# Mutating a minibinder against Zinc finger SWIM domain-containing protein 4-like

The target is Zinc finger SWIM domain-containing protein 4-like, from Protostomia.

Target sequence: MIVFIVFQDSHPAIADIHWAVALAHSLGRAELQAMLPLLVKNVQCAPVLSDVLRRCCVAAAGCSRARPAPPRPPTPLRPLLEAALRAYASTTHARLAHISPRHYADFVDFLGKARDTFALAHDGPHQFAALLQEIKLKYKGKKKLMFLVKERFG

Starting binder: MSVLDELLEEYFKKVEKRIKKAKKEYDPVSVQFYRAAYEVVRFAPKKPPKKSGFRPRLRYYLRRLLRR

In silico complex, binder last:
Amino acid sequence: MIVFIVFQDSHPAIADIHWAVALAHSLGRAELQAMLPLLVKNVQCAPVLSDVLRRCCVAAAGCSRARPAPPRPPTPLRPLLEAALRAYASTTHARLAHISPRHYADFVDFLGKARDTFALAHDGPHQFAALLQEIKLKYKGKKKLMFLVKERFG
Amino acid sequence: MSVLDELLEEYFKKVEKRIKKAKKEYDPVSVQFYRAAYEVVRFAPKKPPKKSGFRPRLRYYLRRLLRR
């Protein structure tokens, strides 16, 4: 049986998920917080979870979330952040296990989204650096992939 | 039953058909996404705020969901 790996960010149903989240968010923090367990349980797609999180953080931060520091999610959104980070880590390993060269650039773009999401957590940059080091050690024989990873992340 | 409730019922009928089709076509990604949408939309609050302009905009967005 083939186990599917969900990392798509363009499926038609994703817009419906965002619609429902935006509605709950407009009604208040309590309504959004009540929805989070359902999001975490049912949405098993790292880019979608992080995009939901980003949209919620933008609304919470108001008008000035640029450039002295990335906004940190409020405490009620931490379960969503944690779920997104777990999903990024597990999806990264699953994609690499069966990756082909035609997907290297797309995979590196996916890692970029993971880095941005890890940056929202207090110890996130260290966690991402550890993930990146693990990838570099385990897949060092994939020279073109390692070149793209080094080019993107250093 | 409100217009919003009627639109939501129509939406759930369409999503159920899409899940059934995705199962017949062996498309587990679509099954997972449509199930997630079903549960999240079903959970969403049904009483929008009485803020000016909000109900027409909500009705507009829900009609767009039905067209997809």

Every structure and outcome here is a model's prediction, not an experimental result.

## 1. F33L

Binder Phe33, on helix 2, rests against target Val6, Gln8, His11, Ile14, Cys45 and Val48. Suppose we claim that F33L would impair recognition of the target. True?

Prediction: True, recognition is impaired. Of those partners, leucine keeps only His11 and Ile14, probably because it is too small to span the site. The starting design remains the incumbent, our best so far.

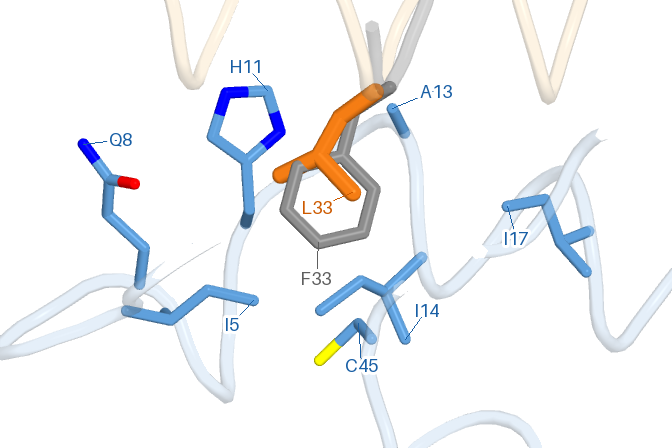
F33L near target His11, Ile14 and Cys45, with the old side chain gray, the new one orange and target residues blue. Only one of the repeated predictions is pictured each time, with dashes for its possible hydrogen bonds; some don't hold up in repeat predictions, and the text doesn't count them.

## 2. Y34N and E39N

On helix 2, binder Tyr34 lies against target His11 and Ala13, and binder Glu39 against target Asn42. With both mutations, does the binder hold on more or less avidly?

Prediction: Far less avidly, it seems. The mutant has no reliable placement on the target. Losing the broad tyrosine ring may be responsible, but the mutations cannot be separated here.

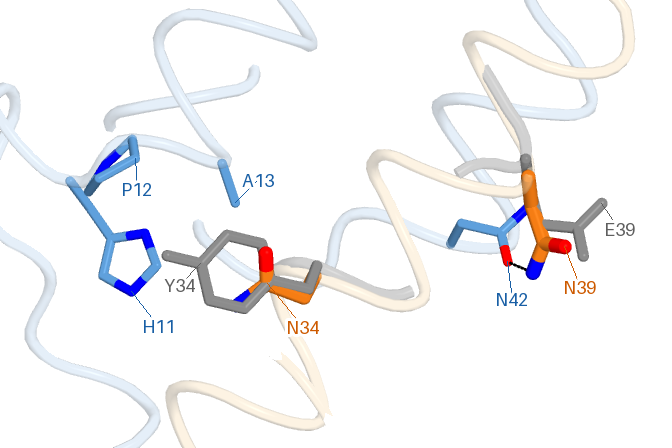
Y34N and E39N with target His11, Pro12, Ala13 and Asn42.

## 3. Y34R and Y61W

Binder Tyr34 again gives up its ring beside target His11 and Ala13, while binder Tyr61, on helix 3, only grazes target Trp19. Does this pair compromise binding relative to the incumbent?

Prediction: Yes, severely. The binder docks differently, with Arg34 forming a salt bridge to target Asp16 and Trp61 finding no stable partner. The new charge pair apparently cannot replace the original fit.

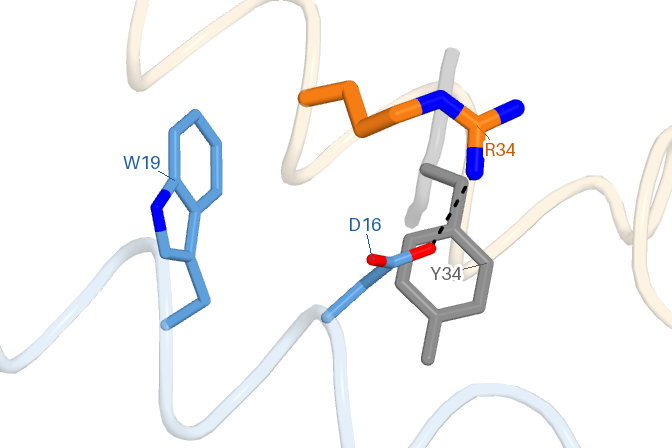
Y34R with target Asp16 and Trp19, the old binder superimposed on the mutant's pose.

## 4. V40L

Binder Val40, midway along helix 2, touches target Ala20, Met35 and Leu39. Gain, loss or no change from V40L?

Prediction: Gain. Leucine leaves Ala20 but keeps Met35 and Leu39 and adds target Ile17 and Leu38. Its extra reach probably fills this hydrophobic space between target helices better. V40L is carried forward as the incumbent.

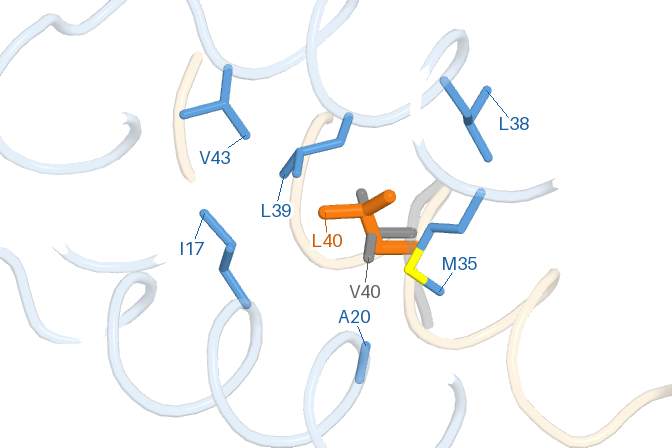
V40L among target Ile17, Ala20, Met35, Leu38 and Leu39.

## 5. F54Y

Binder Phe54, on helix 3, covers target Leu23 and Leu27 in the incumbent. What verdict would you give F54Y?

Prediction: Neutral; binding is about flat. Tyrosine keeps Leu27 but loses Leu23, and binder Ala44 slips off target Ala20. The added hydroxyl seems tolerated without being useful, so Phe54 stays.

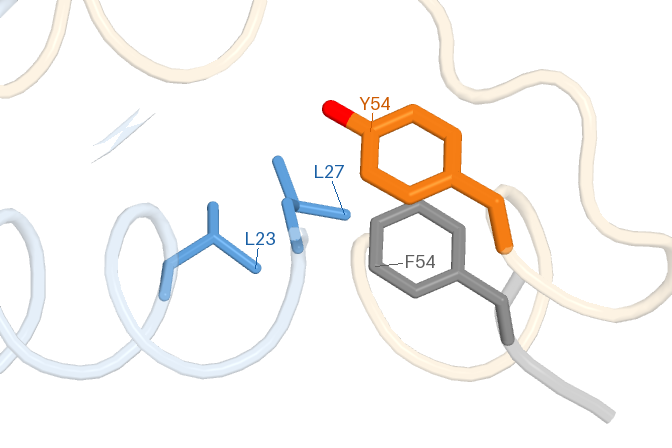
F54Y beside target Leu23 and Leu27.

## 6. S30H and R68M

Binder Ser30, on helix 2, hydrogen-bonds to target His11, and the binder's terminal Arg68 forms a salt bridge with target Asp16. How would binding shift with S30H and R68M?

Prediction: It would likely weaken greatly. No convincing complex emerges. Methionine cannot pair with a charge, and histidine may be too bulky for serine's place; either could explain the result.

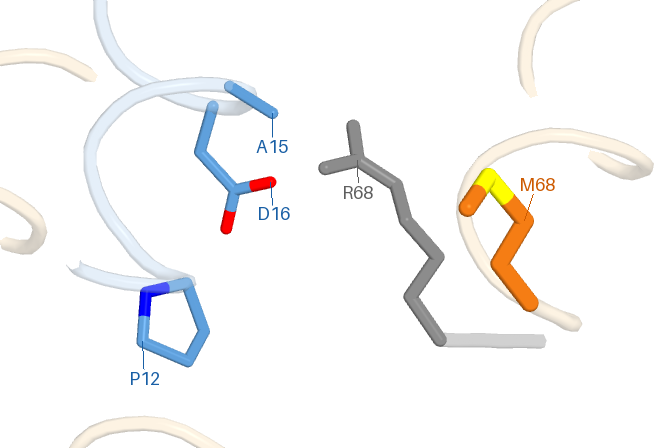
R68M near target Pro12, Ala15 and Asp16, overlaid on the earlier design's pose.

## 7. F33L and Y61Q

In the incumbent, binder Phe33 spans target Val6, His11, Ile14, Cys45 and Val48, and binder Tyr61 leans on target Trp19. Is it true that F33L with Y61Q would impair recognition?

Prediction: Not true; recognition stays roughly steady. Leu33 again keeps only His11 and Ile14, while Gln61 adds a hydrogen bond to Trp19. That bond may offset the smaller side chain, although Leu40 is now present too. Neither mutation is kept.

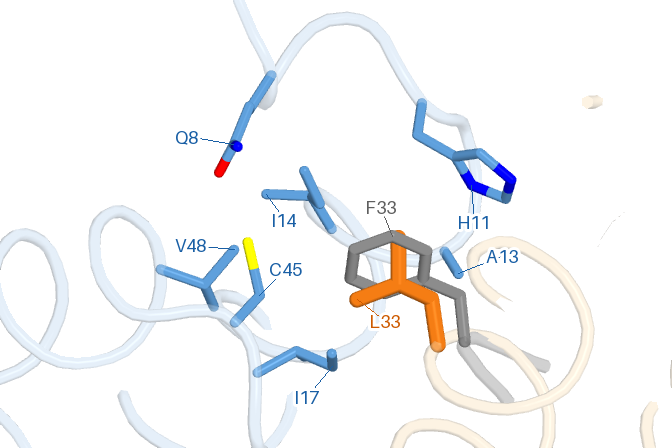
F33L near target His11, Ile14, Cys45 and Val48.

## 8. F43Y and Y61W

Binder Phe43, on helix 2, lies across target Ala34, Met35 and Leu38, and binder Tyr61 touches target Trp19. Does this mutant bind more or less avidly?

Prediction: Apparently neither. Both new rings keep the old partners, suggesting room for somewhat larger aromatics, and the incumbent stands. This tolerance of Y61W also points toward Y34R as the likelier problem in mutant 3.

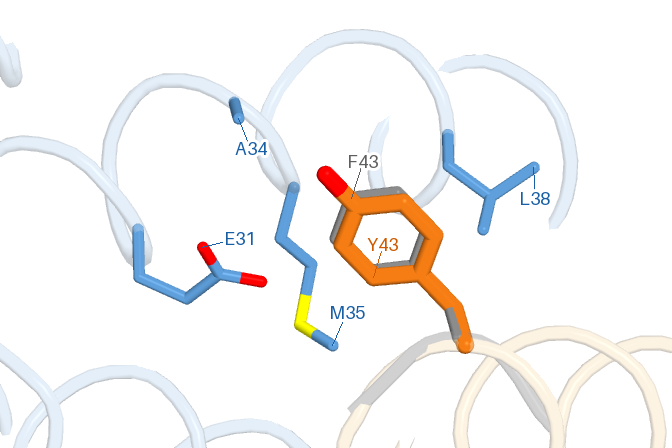
F43Y with target Glu31, Ala34, Met35 and Leu38.

## 9. Y34M

Now binder Tyr34, the partner of target His11 and Ala13, changes on its own. Does Y34M compromise binding?

Prediction: Yes, drastically. The mutant cannot be placed on the target with confidence. Hydrophobicity alone seems insufficient: the flat ring or its hydroxyl probably matters, which also fits the asparagine and arginine mutants.

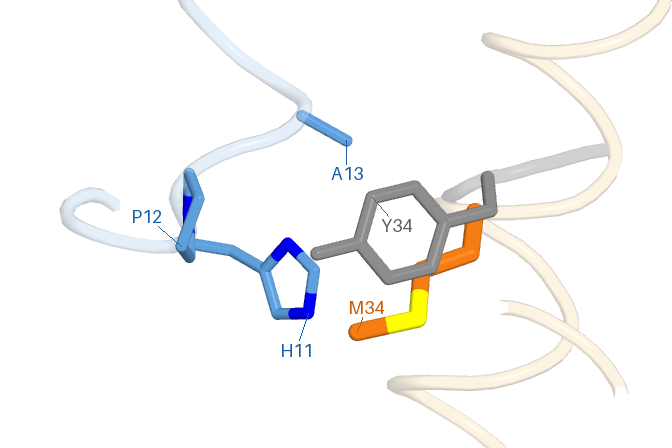
Y34M near target His11, Pro12 and Ala13, overlaid on the earlier design's pose.

## 10. P48A and Y61Q

Binder Pro48, in the loop after helix 2, just brushes target Leu27, while binder Tyr61 rests on target Trp19. Gain, loss or no change from the pair?

Prediction: Gain. Ala48 makes similarly light contact, and Gln61 both lies against Trp19 and hydrogen-bonds to it, though binder Leu58 loses touch with that ring. Glutamine's amide is a plausible partner for the indole NH, but a more flexible loop could also contribute. Both mutations enter the incumbent.

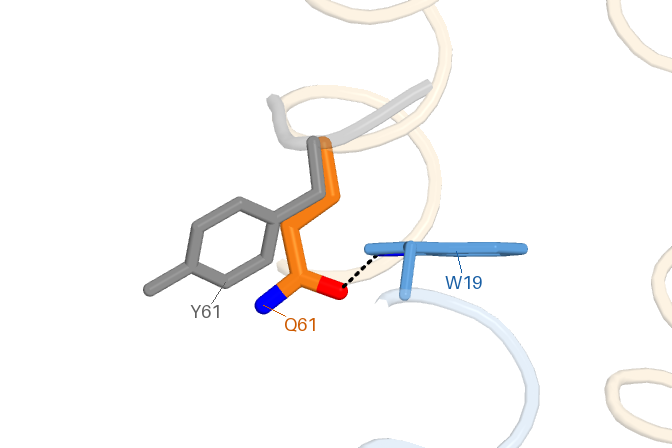
Y61Q beside target Trp19.

## 11. G53A and L65M

Binder Gly53, in the loop before helix 3, has no lasting target contact; binder Leu65, on that helix, touches target Asp16 and Trp19. What is your verdict on G53A with L65M?

Prediction: Favourable; binding goes up. Ala53 stays clear of the target, Met65 keeps the same partners, and binder Phe54 picks up target Ser26. These contacts explain little. Alanine may steady the loop, or flexible methionine may fit the tryptophan better. Both are carried forward.

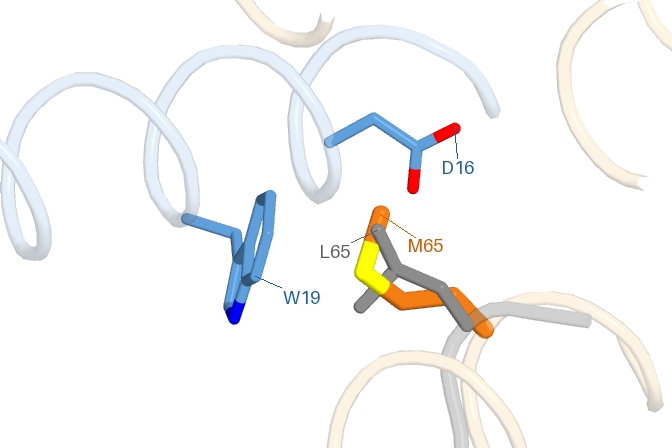
L65M with target Asp16 and Trp19.

## 12. F33V

Binder Phe33 still reaches target Val6, Gln8, His11, Ile14, Cys45 and Val48. How would binding shift with F33V?

Prediction: It would likely weaken. Valine touches only target His11, Ala13 and Ile14, and binder Val29 and Gln32 lose target Val6. As with leucine, a smaller side chain seems to leave the site underfilled. Phe33 stays.

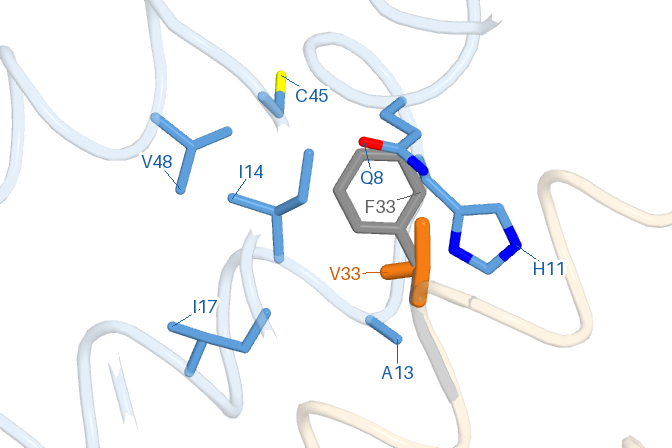
F33V near target His11, Ala13, Ile14, Cys45 and Val48.

## 13. E39P and A44M

On helix 2, binder Glu39 touches target Leu38 and Asn42, and binder Ala44 sits against target Ala20 and Leu23. True or false: E39P with A44M would impair recognition?

Prediction: True, and badly. Pro39 scarcely meets its partners. Met44 adds target Ala24 and Met35, but the start of helix 2 loses target Phe4 and Val6. Proline may distort the helix, or methionine may prop it away from the surface.

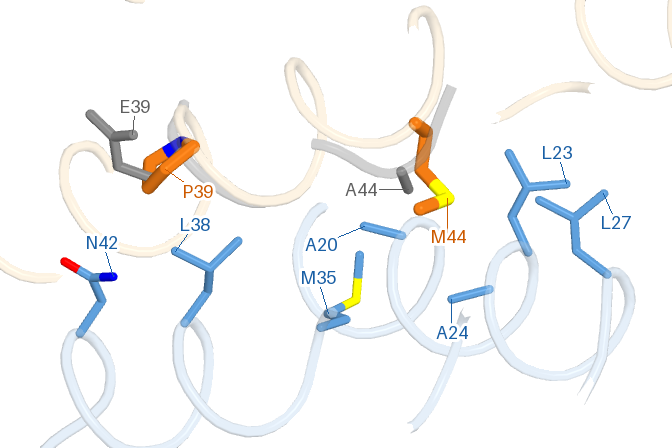
A44M and E39P with target Ala20, Leu23, Ala24, Met35, Leu38 and Asn42.

## 14. A37W and P45I

Also on helix 2, binder Ala37 lightly touches target Ala13, Asp16 and Ile17, while binder Pro45 nestles against target Trp19 and Leu23. Is binding more or less avid after A37W and P45I?

Prediction: Much less avid, it seems. Trp37 presses on Ala13 and Asp16, Ile45 only skims Leu23, and binder Tyr11 loses its hydrogen bond to Asp16. The large indole may crowd Tyr11 out, though losing proline's fit could matter too.

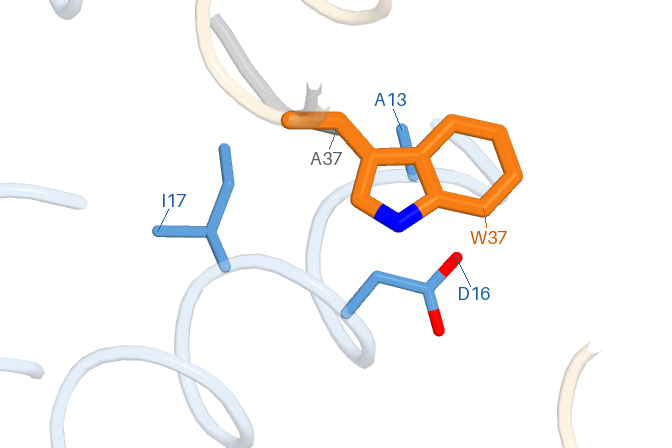
A37W with target Ala13, Asp16 and Ile17.

## 15. A36V

Binder Ala36 faces target Asn42 from helix 2. Does A36V compromise binding relative to the incumbent?

Prediction: Yes, heavily. Valine keeps Asn42 and gains target Ile17, yet binder Pro28, Val29 and Gln32 give up contacts with target Phe4 or Val6. Even this modest branched side chain probably wedges the helix outward, so a local gain costs contact farther along.

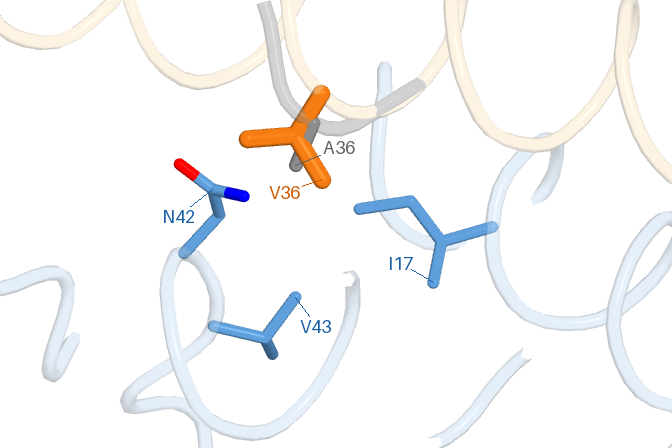
A36V with target Ile17, Asn42 and Val43.

## 16. Y11H and V29Q

Binder Tyr11, on helix 1, touches and hydrogen-bonds to target Asp16. Binder Val29, early in helix 2, covers target Phe4 and Val6. Gain, loss or no change from Y11H with V29Q?

Prediction: A large loss, with no dependable binding arrangement. Shorter histidine may not reach Asp16, and polar glutamine may suit the hydrophobic patch poorly. Their shares are unknown.

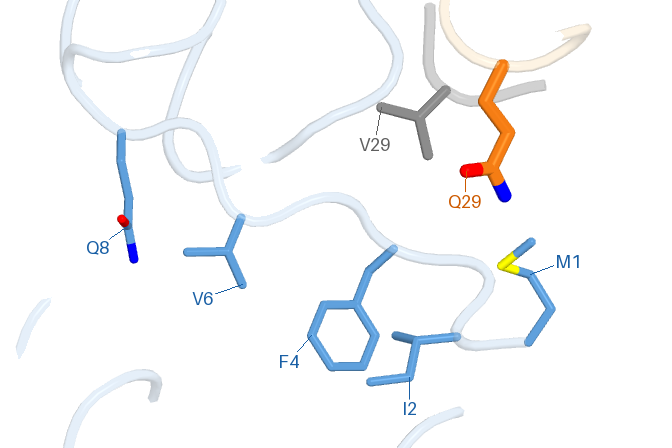
V29Q near target Phe4, Val6 and Gln8.

## 17. Q32Y and A44S

On helix 2, binder Gln32 touches target Val6, and binder Ala44 meets target Ala20 and Leu23. What verdict would you give Q32Y with A44S?

Prediction: Neutral; binding is essentially flat. Tyr32 reaches target Phe4 and Val6 and hydrogen-bonds to the backbone of target Asn42 and Gln44. Ser44 trades Ala20 for a hydrogen bond to target Glu31, with which binder Lys47 forms a salt bridge. These bonds may only repay the cost of displacing water. The incumbent stands.

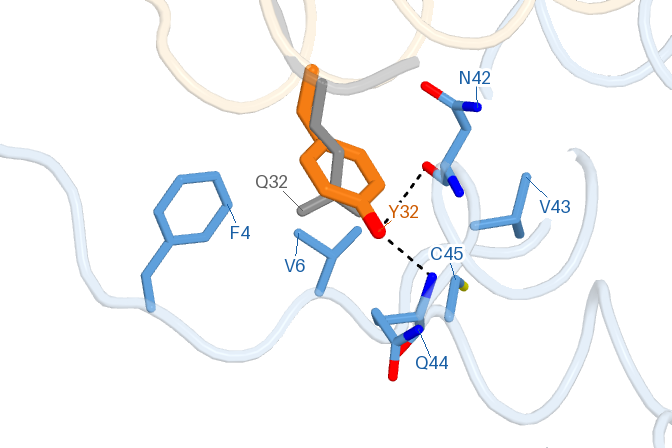
Q32Y with target Phe4, Val6, Asn42 and Gln44.

## 18. F33Y and L40K

Binder Phe33 occupies the site around target His11, Ile14 and Cys45, and binder Leu40 sits among target Ile17, Met35, Leu38 and Leu39. How would F33Y with L40K shift binding?

Prediction: It would likely weaken sharply, and no trustworthy complex forms. Burying lysine's charge among hydrophobic residues is the natural suspect, though tyrosine's hydroxyl is never tested alone here.

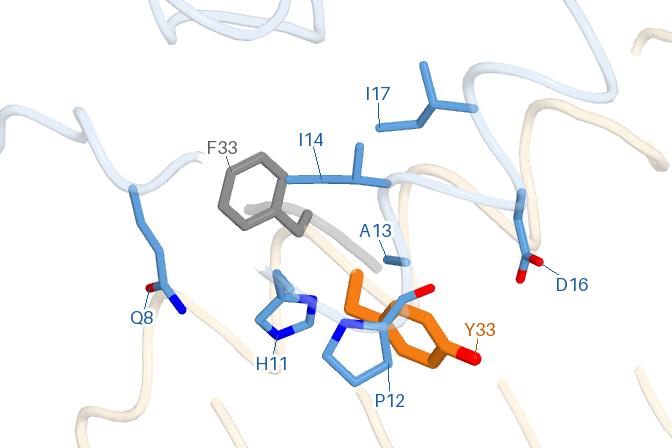
F33Y near target His11, Ile14 and Ile17, overlaid on the earlier design's pose.

## 19. Y11F and E39W

Binder Tyr11 offers its hydroxyl to target Asp16, and binder Glu39 lies along target Leu38 and Asn42. Would it be true to say that Y11F with E39W impairs recognition?

Prediction: True, and greatly. The binder adopts another orientation, with Phe11 against target Trp19 and Trp39 lacking a consistent partner. Either the missing hydroxyl or the added bulk could disfavour the original arrangement.

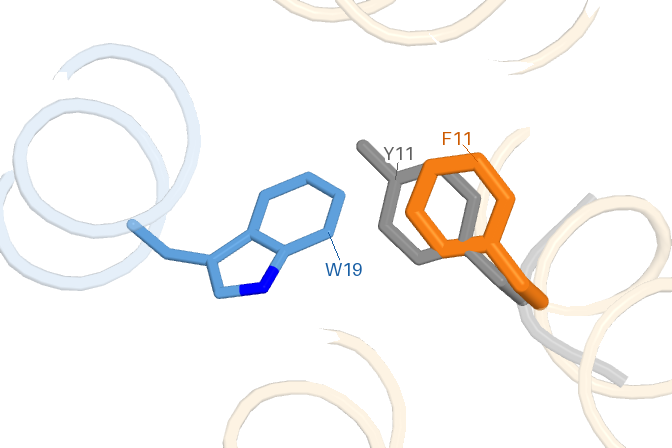
Y11F beside target Trp19, the old binder superimposed on the mutant's pose.

## What does this target want from a binder?

The best design is mutant 11, carrying V40L, P48A, G53A, Y61Q and L65M. It is predicted to bind far better than the starting design, with a confidently modelled interface.

Final binder: MSVLDELLEEYFKKVEKRIKKAKKEYDPVSVQFYRAAYELVRFAPKKAPKKSAFRPRLRYQLRRMLRR

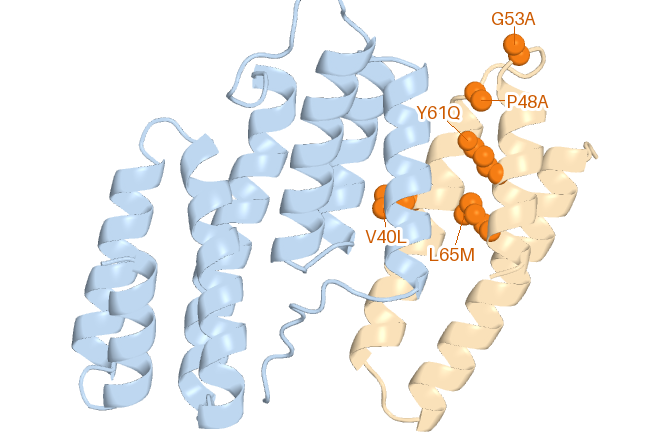
The final complex, with the target pale blue, the binder pale orange and side chains that differ from the start as orange spheres.

The predictions favour a close-fitting helix 2. Binder position 33 prefers phenylalanine to smaller side chains for reaching from target His11 to Cys45 and Val48. Position 34 favours tyrosine against target His11 and Ala13, and position 40 favours leucine among target Ile17, Met35, Leu38 and Leu39. Position 36 does better with alanine than valine, and small residues appear safest at 37 and 44. Binder positions 43 and 54 accept phenylalanine or tyrosine.

Around target Asp16 and Trp19, the favoured arrangement keeps binder Tyr11 and Arg68 as polar partners for the aspartate, with Gln61 and Met65 against the tryptophan. Binder Ser30 and Val29 retain their hold on target His11 and the Phe4 and Val6 patch. All of these, like binder Ala48 and Ala53, are tested only in paired mutations, so their individual worth is uncertain.

The predictions argue against shrinking Phe33, replacing Tyr34 or crowding the face of helix 2, and more tentatively against a charge at 40 or a proline at 39. Extra contacts offer little when they come at the expense of the fit elsewhere.